Designing a minibinder for a DUF2147 domain protein

The target is a DUF2147 domain-containing protein from Gammaproteobacteria, and the sequence shown may be one domain of it. The binding site spans strands and adjoining loops, where a hydrophobic patch lies beside polar and charged side chains.

Target sequence: MRIIIVSTLLLSLTALAENSKDPSGLWNTFGNDGTLKSSVNVSVDNNQLFGIVNNLYNTTENNPVCLKCEGSLKGKPVLGMQVINGLRLKDDVWQKGTLLDPESGNTYKGKVWVDGDILYVRGYIGFVYQTQIWQRATTMP

Starting binder, 63 residues: SEEEDARDIRDILRRNLGAKLESEGARAALARILEQMSIEELVQLLMENPPEGFGDLEARDQQ

The two are predicted to dock like this:
Amino acid sequence: MRIIIVSTLLLSLTALAENSKDPSGLWNTFGNDGTLKSSVNVSVDNNQLFGIVNNLYNTTENNPVCLKCEGSLKGKPVLGMQVINGLRLKDDVWQKGTLLDPESGNTYKGKVWVDGDILYVRGYIGFVYQTQIWQRATTMP
Amino acid sequence: SEEEDARDIRDILRRNLGAKLESEGARAALARILEQMSIEELVQLLMENPPEGFGDLEARDQQ
């Protein structure tokens, strides 16, 4: 039995788990039925949080576009669209910015916070809200 | 504020329900109706007509 274990390098990558409070990275999103819908690349720039659609899954269209978006976004491809728009960190919650849902074309006030490998993404209509759960995605090929 | 909340709810309702209307006159009538509704009435209408992709709605973000 000749098994060569080359897992030491992969263990060193897990040491980066200390960034679990960092919202940056690739996140998987899910439809209401729990199926994988998209991935979103989340980044922080100048103390603002942004999210860009990275990939779309389980779509029947070759190049989905935001038919219901307003203004310059109407009819633009959903792939590469900015869906988290300039949230600022206050009291451990990213807030004071907006979320875009390309499916409805609606823009919502948003709050976002991290708990390990879970990203809570809460959209508001006044004081009424709905919270989505996004899961941190693996970036390895 | 309650005024900002009511405005946010009206804006979403006007957009989403108005998209189902075929005339500018009907959309204008909808806008006038929404302006006359109390916040309690607006919330109830929103709960009955949630936006596409919004699952179960909750009021108040504290708990």
């Amino acid at each position: 039995m000749r098994i060569i274990i080359v897992s030491t390098l992969l263990l060193s990558l897990t040491a980066l788990a200390e960034n679990s409070k960092d919202p940056s990275g690739l996140w998987n999103t899910f439809g209401n039925d729990g199926t994988l819908k998209s991935s979103v690349n989340v980044s922080v720039d100048n103390n603002q949080l942004f999210g860009i659609v990275n990939n779309l899954y389980n779509t029947t269209e070759n190049n989905p576009v935001c038919l219901k978006c307003e203004g310059s976004l109407k009819g633009k491809p959903v792939l590469g669209m900015q869906v988290i728009n300039g949230l600022r960190l206050k009291d451990d919650v990213w807030q004071k910015g907006t979320l875009l849902d390309p499916e409805s074309g609606n823009t919502y006030k948003g709050k976002v916070w991290v708990d390990g490998d879970i990203l809570y993404v809460r959209g508001y209509i006044g004081f009424v809200y709905q919270t989505q759960i996004w899961q941190r995605a693996t970036t390895m090929p | 504020s309650e005024e900002e909340d009511a405005r946010d709810i009206r804006d979403i309702l006007r957009r989403n329900l108005g998209a189902k209307l075929e005339s500018e006159g009907a959309r204008a009538a909808l806008a006038r109706i929404l302006e006359q509704m109390s916040i309690e009435e607006l919330v109830q209408l929103l709960m009955e007509n949630p936006p596409e992709g919004f699952g179960d709605l909750e009021a108040r973000d504290q708990q």

The structures and the effects on binding described here all come from computer prediction, not laboratory measurement.

At the start, the binder's Ile9 and Ile12 in helix 1, and Ile39, Val43, Leu46 and Met47 in helix 3, cover the target's hydrophobic stretch from Ile125 to Val128. Binder Asp8 and Arg15 form salt bridges with target Lys109 and Glu70, respectively. The binder's closing loop runs alongside the target strand that carries Tyr129 and Gln130. Each mutant is made from the best design so far and compared with it.

Q: What happens when the binder's loop takes Gly53 to Asn, Phe54 to Met and Gly55 to Thr?

A: Predicted binding is stronger, and this mutant becomes the best design so far. Gly53 only grazes the target, whereas Asn53 hydrogen bonds to target Asp101 and Glu103 and makes a backbone hydrogen bond with Gln130. Met54 keeps the phenylalanine's contacts with target Tyr108, Ile125 and Gln130, though not Gly123, and position 55 remains peripheral. An amide can donate hydrogen bonds to acidic groups, so Asn53 plausibly helps, but the gain belongs to the three substitutions together.

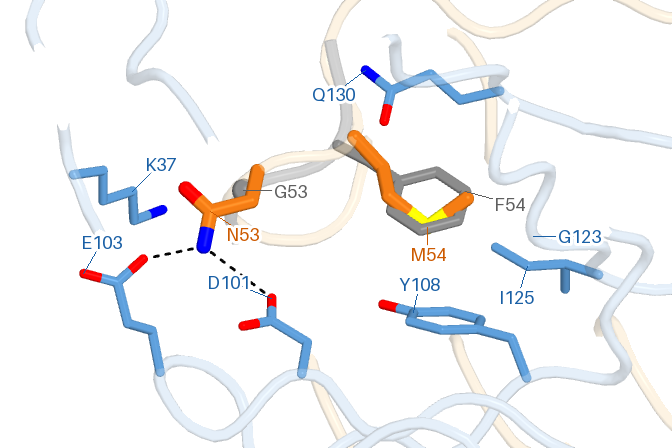
Phe54 to Met and Gly53 to Asn near target Asp101, Glu103, Tyr108, Ile125 and Gln130, with old side chains gray, new ones orange and target residues blue. In every panel, a dashed line is a polar contact in that particular model; the discussion ignores those that don't recur across predictions.

Q: What does Arg15 to Lys do in the binder's helix 1?

A: Computed binding is about the same, so Arg15 stays. Lysine keeps the salt bridge with target Glu70 and the hydrogen bonds to Asn106 and the backbone of Lys68 and Gly105, losing the one to Ser104. Either long, positive side chain seems to suit this spot.

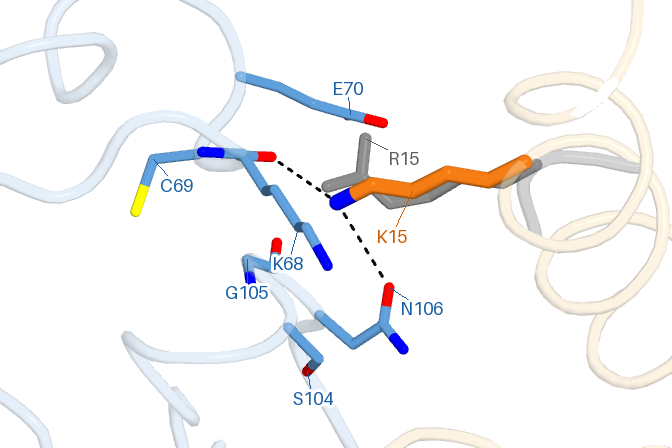
Arg15 to Lys among target Lys68, Glu70, Ser104, Gly105 and Asn106.

Q: How does the binder fare with Asp5 to Glu in helix 1, Leu46 to Met in helix 3 and Asp61 to Glu in the loop?

A: Predicted affinity falls sharply. Glu5 rests against target Gly126 and Phe127 as Asp5 does, while Met46 keeps target Ile125 but lets go of Val128. Asp61 has a salt bridge with target Arg122, a hydrogen bond to Tyr124 and contact with Tyr129, whereas Glu61 finds no lasting partner. Either loss could matter, so even conservative substitutions can be costly in combination.

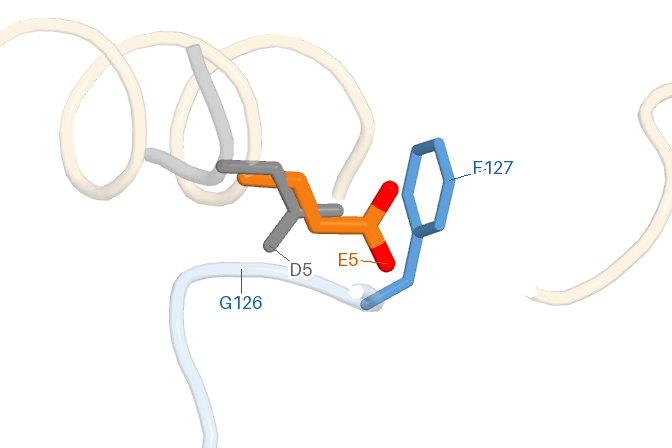
Asp5 to Glu beside target Gly126 and Phe127.

Q: What follows from the binder substitutions Arg15 to Leu in helix 1, Val43 to Leu in helix 3 and Glu58 to Ser in the loop?

A: The combination is strongly disfavored by the calculation. None of the new residues stays in contact with the target. Gone are Arg15's polar network around target Glu70, Val43's packing against target Phe127 and Val128, and Glu58's hydrogen bonds with target Tyr129. Binder Leu46 and Ala59 also lose contacts on the hydrophobic patch, suggesting a broad disturbance that cannot be assigned to one substitution.

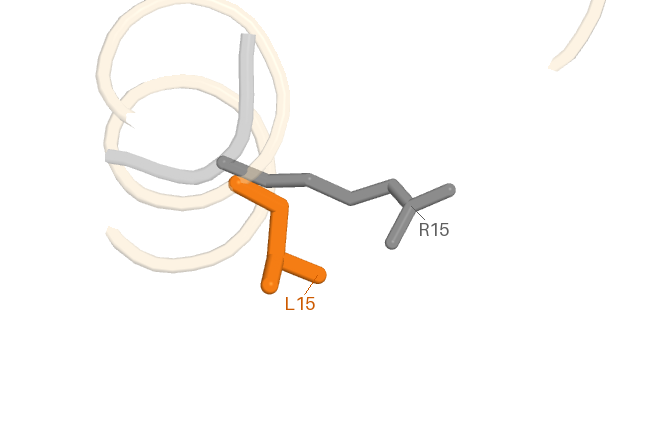
Arg15 to Leu, with the old binder laid onto the new pose and no target residues drawn.

Q: What is the effect of Pro51 to Lys in the binder's loop?

A: It is predicted to weaken binding greatly. Pro51 sits against target Ile125, but the mutant cannot be placed reliably on the target, so its contacts are unknown. Proline probably supplies both a nonpolar surface and a constraint on the loop's shape, which flexible, charged lysine would replace poorly.

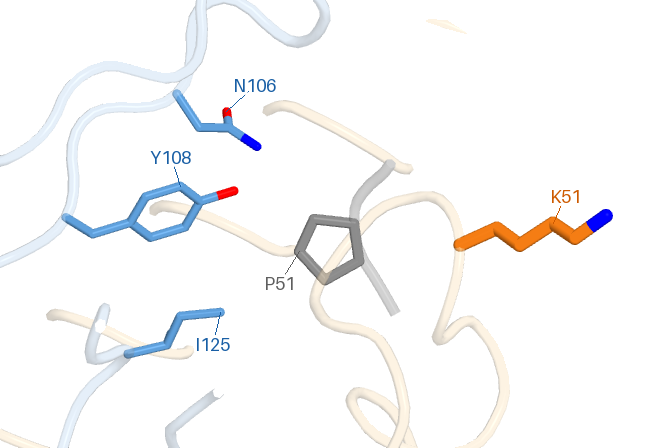
Pro51 to Lys, laid onto the earlier design's pose, near target Asn106, Tyr108 and Ile125.

Q: What if the binder takes Asp8 to Glu in helix 1, with Glu58 to Phe and Asp61 to Ile in the loop?

A: Computed binding goes down. Glu8 keeps the salt bridge with target Lys109 and adds a hydrogen bond to the backbone of Gly126. Phe58 retains packing and backbone pairing with target Tyr129 but lacks glutamate's additional hydrogen bond. Ile61 gives up the polar links to target Arg122 and Tyr124 and merely brushes Phe127. The losses may outweigh the gains, which include a backbone hydrogen bond between binder Asp56 and target Gln130.

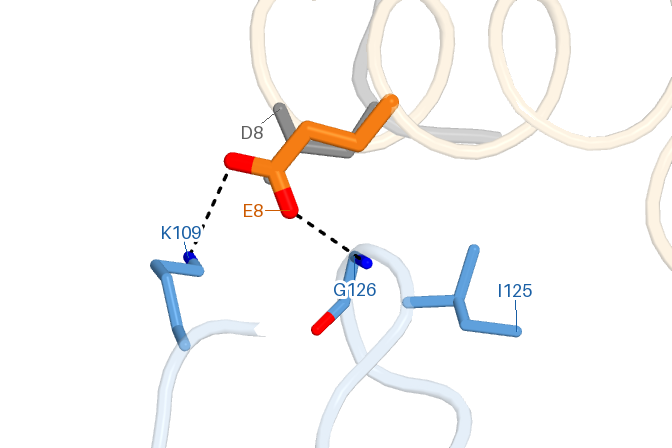
Asp8 to Glu near target Lys109, Ile125 and Gly126.

Q: How do Asp8 to Asn, Arg15 to Gln and Glu58 to Gln, each trading a charge for an amide, affect the binder?

A: Predicted binding is weaker. Asn8 hydrogen bonds to the backbone of target Gly126 but loses the salt bridge with Lys109. Gln15 keeps only the bond to target Asn106, while Gln58 preserves the contacts with target Tyr129. Losing the salt bridges of helix 1 is a likely cause, although this mutant does not isolate it.

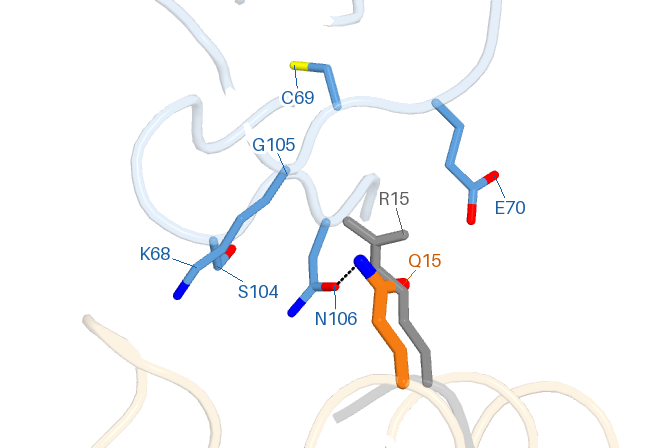
Arg15 to Gln near target Lys68, Glu70, Ser104, Gly105 and Asn106.

Q: What comes of Asn53 to Lys in the binder's loop?

A: Predicted affinity falls a long way. The backbone hydrogen bond with target Gln130 survives, but the bonds to Asp101 and Glu103 vanish, and binder Glu52 loses touch with target Glu103. Lysine might seem a natural partner for these acids, yet it forms no salt bridge with them. Length and geometry appear to count for more than charge here.

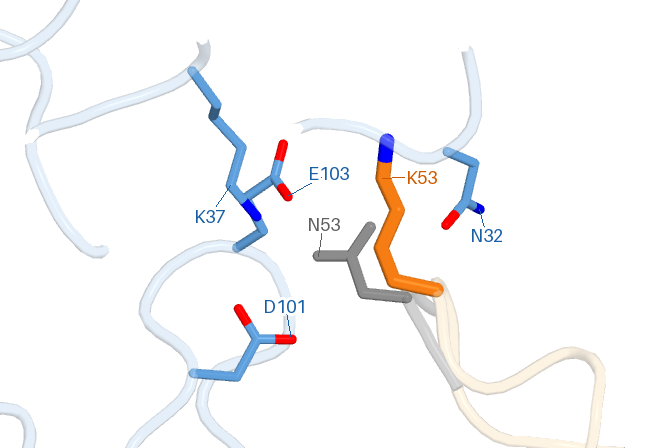
Asn53 to Lys near target Asn32, Lys37, Asp101 and Glu103.

Q: How does the binder respond to Ile12 to Ser in helix 1, with Glu52 to His and Asp56 to Trp in the loop?

A: This mutant is disfavored by the calculation. The smaller Ser12 still touches target Ile125 but no longer Asn106. His52 loses glutamate's salt bridge with target Lys68 and hardly engages the surface. Trp56 gains a backbone hydrogen bond with target Gln130, and binder Met47 regains contact with target Val128, but apparently these do not compensate.

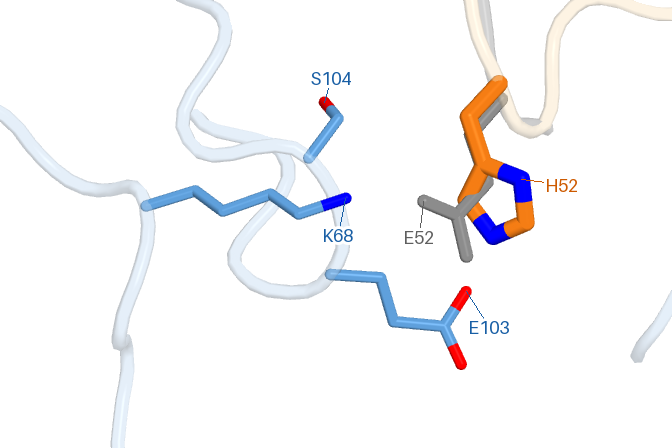
Glu52 to His near target Lys68, Glu103 and Ser104.

Q: What does Asn53 to Pro do in the binder's loop?

A: Computed binding goes down steeply. Pro53 lies against target Glu103 and makes a backbone hydrogen bond with Asn32, but asparagine's bonds to Asp101, Glu103 and Gln130 are lost. So are binder Glu52's salt bridge with target Lys68 and binder Asp8's contact with target Gly126. Proline cannot donate hydrogen bonds and restricts the backbone, which may explain why the effects spread.

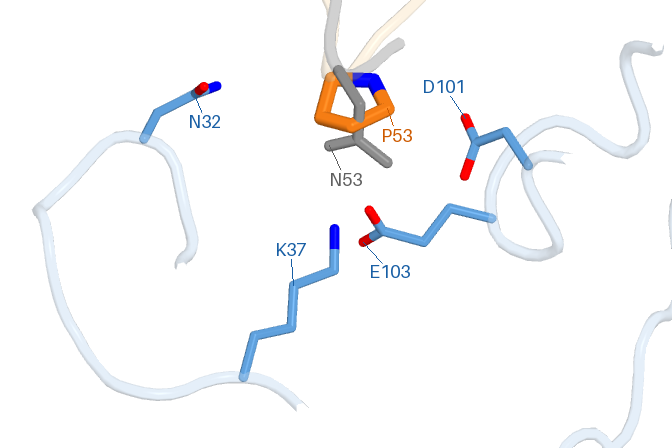
Asn53 to Pro near target Asn32, Lys37, Asp101 and Glu103.

Q: What about Glu52 to Tyr, at the neighboring binder position?

A: The substitution is predicted to weaken binding. Tyrosine still contacts target Glu103 and removes a close approach of negative charges, but it forfeits the salt bridge with target Lys68. That attraction seems to be worth more than the repulsion costs.

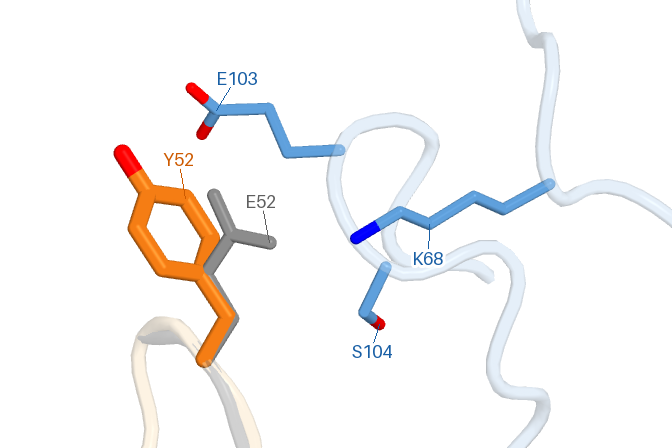
Glu52 to Tyr beside target Lys68, Glu103 and Ser104.

Q: What happens with Glu58 to Leu in the binder's loop?

A: Predicted affinity is essentially unchanged, and Glu58 is kept. Leucine preserves the packing and backbone pairing with target Tyr129 while dropping the side-chain hydrogen bond, and binder Asp56 gains a backbone bond with target Gln130. Pairing between backbones needs no particular charge, which may explain the tolerance.

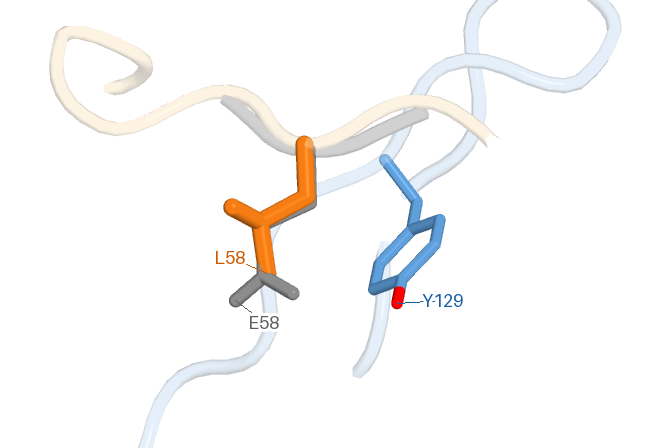
Glu58 to Leu beside target Tyr129.

Q: How does Glu52 to Met in the binder's loop turn out?

A: Predicted binding is weaker. Like tyrosine, methionine maintains contact with target Glu103 but cannot form the salt bridge with Lys68. Since both an aromatic ring and a flexible chain fall short, the missing negative charge is the simplest explanation.

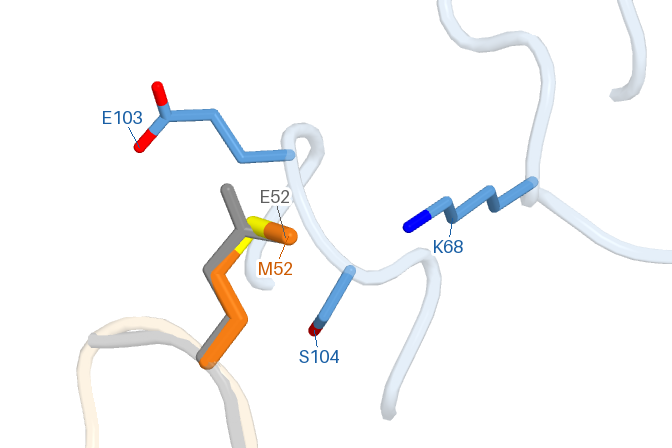
Glu52 to Met beside target Lys68, Glu103 and Ser104.

Q: What is the effect of Asn53 to Ala in the binder's loop?

A: Computed binding goes down, though less than with lysine or proline. Alanine only skims the target, without the hydrogen bonds to Asp101, Glu103 and Gln130. This suggests that asparagine's bonds contribute in their own right, and that lysine and proline bring an added penalty, perhaps by disturbing their neighbors.

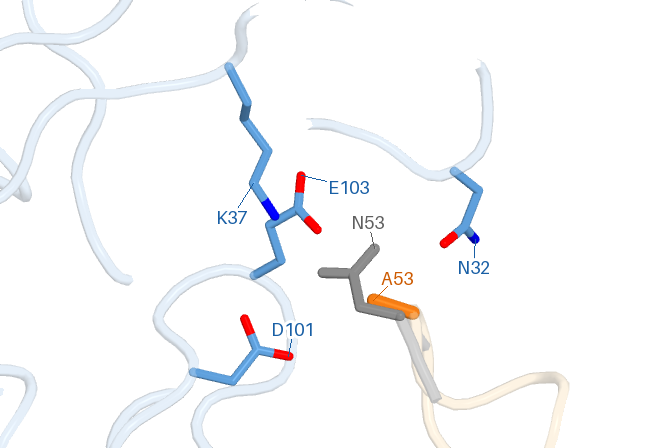
Asn53 to Ala near target Asn32, Lys37, Asp101 and Glu103.

Q: What follows from Asp56 to Asn in the binder's loop?

A: Predicted affinity rises, making this the best design so far. Asp56 has only glancing contact with target Tyr129 and Gln130, whereas Asn56 makes a backbone hydrogen bond with Gln130. That bond also appears in earlier mutants that bring no gain, so it is not a full explanation. Removing a charge while keeping a similar size may help the loop settle against the strand.

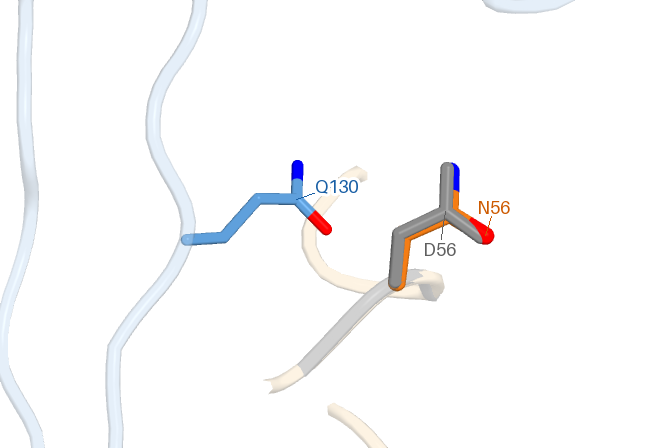
Asp56 to Asn beside target Gln130.

Q: What does Ile12 to Leu do in the binder's helix 1?

A: Computed binding stays about level, so Ile12 remains. Leucine holds the contact with target Ile125 and exchanges Asn106 for Tyr108. Two equally sized hydrophobic side chains appear to cover this surface similarly well.

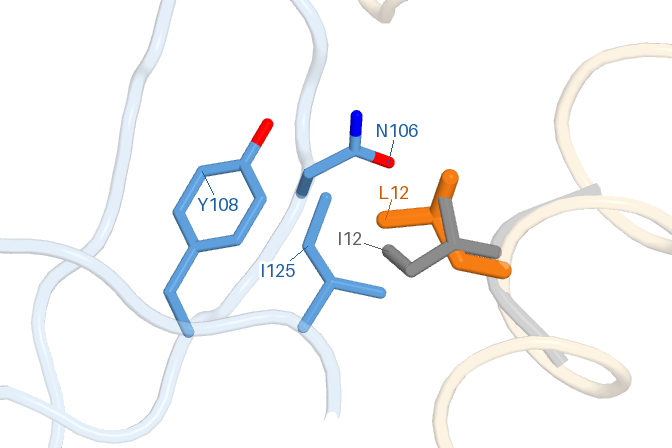
Ile12 to Leu near target Asn106, Tyr108 and Ile125.

The best design overall carries Gly53 to Asn, Phe54 to Met, Gly55 to Thr and Asp56 to Asn. Its predicted binding is much stronger than that of the starting binder, and its interface is modelled with confidence.

Final binder: SEEEDARDIRDILRRNLGAKLESEGARAALARILEQMSIEELVQLLMENPPENMTNLEARDQQ

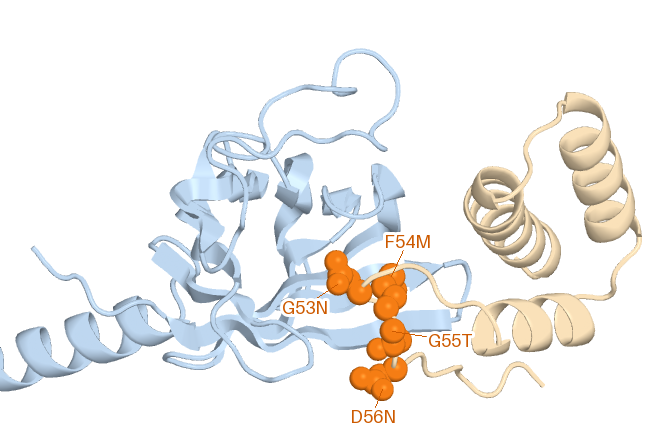
The whole final complex, with the target pale blue, the binder pale orange and the side chains that differ from the start as orange spheres.

For this target, the predictions favor hydrophobic cover over Ile125, Phe127 and Val128, supplied by binder Ile9, Ile12, Ile39, Val43, Leu46, Pro51, Met54, Leu57 and Ala59, with leucine also acceptable at position 12. Around that patch they favor complementary charges: arginine or lysine at binder position 15 for target Glu70, glutamate at 52 for target Lys68, and probably an acid at 8 for target Lys109.

In the binder's loop, they favor asparagine at 53 to hydrogen bond with target Asp101 and Glu103, asparagine over aspartate at 56, and a backbone that bonds along target Tyr129 and Gln130, with glutamate or leucine at 58. The clearest things to avoid are lysine at binder position 51, tyrosine or methionine at 52, and alanine or especially lysine or proline at 53. Substitutions at binder positions 5, 8, 43, 46 and 61 appear only in disfavored combinations, so their individual effects remain uncertain.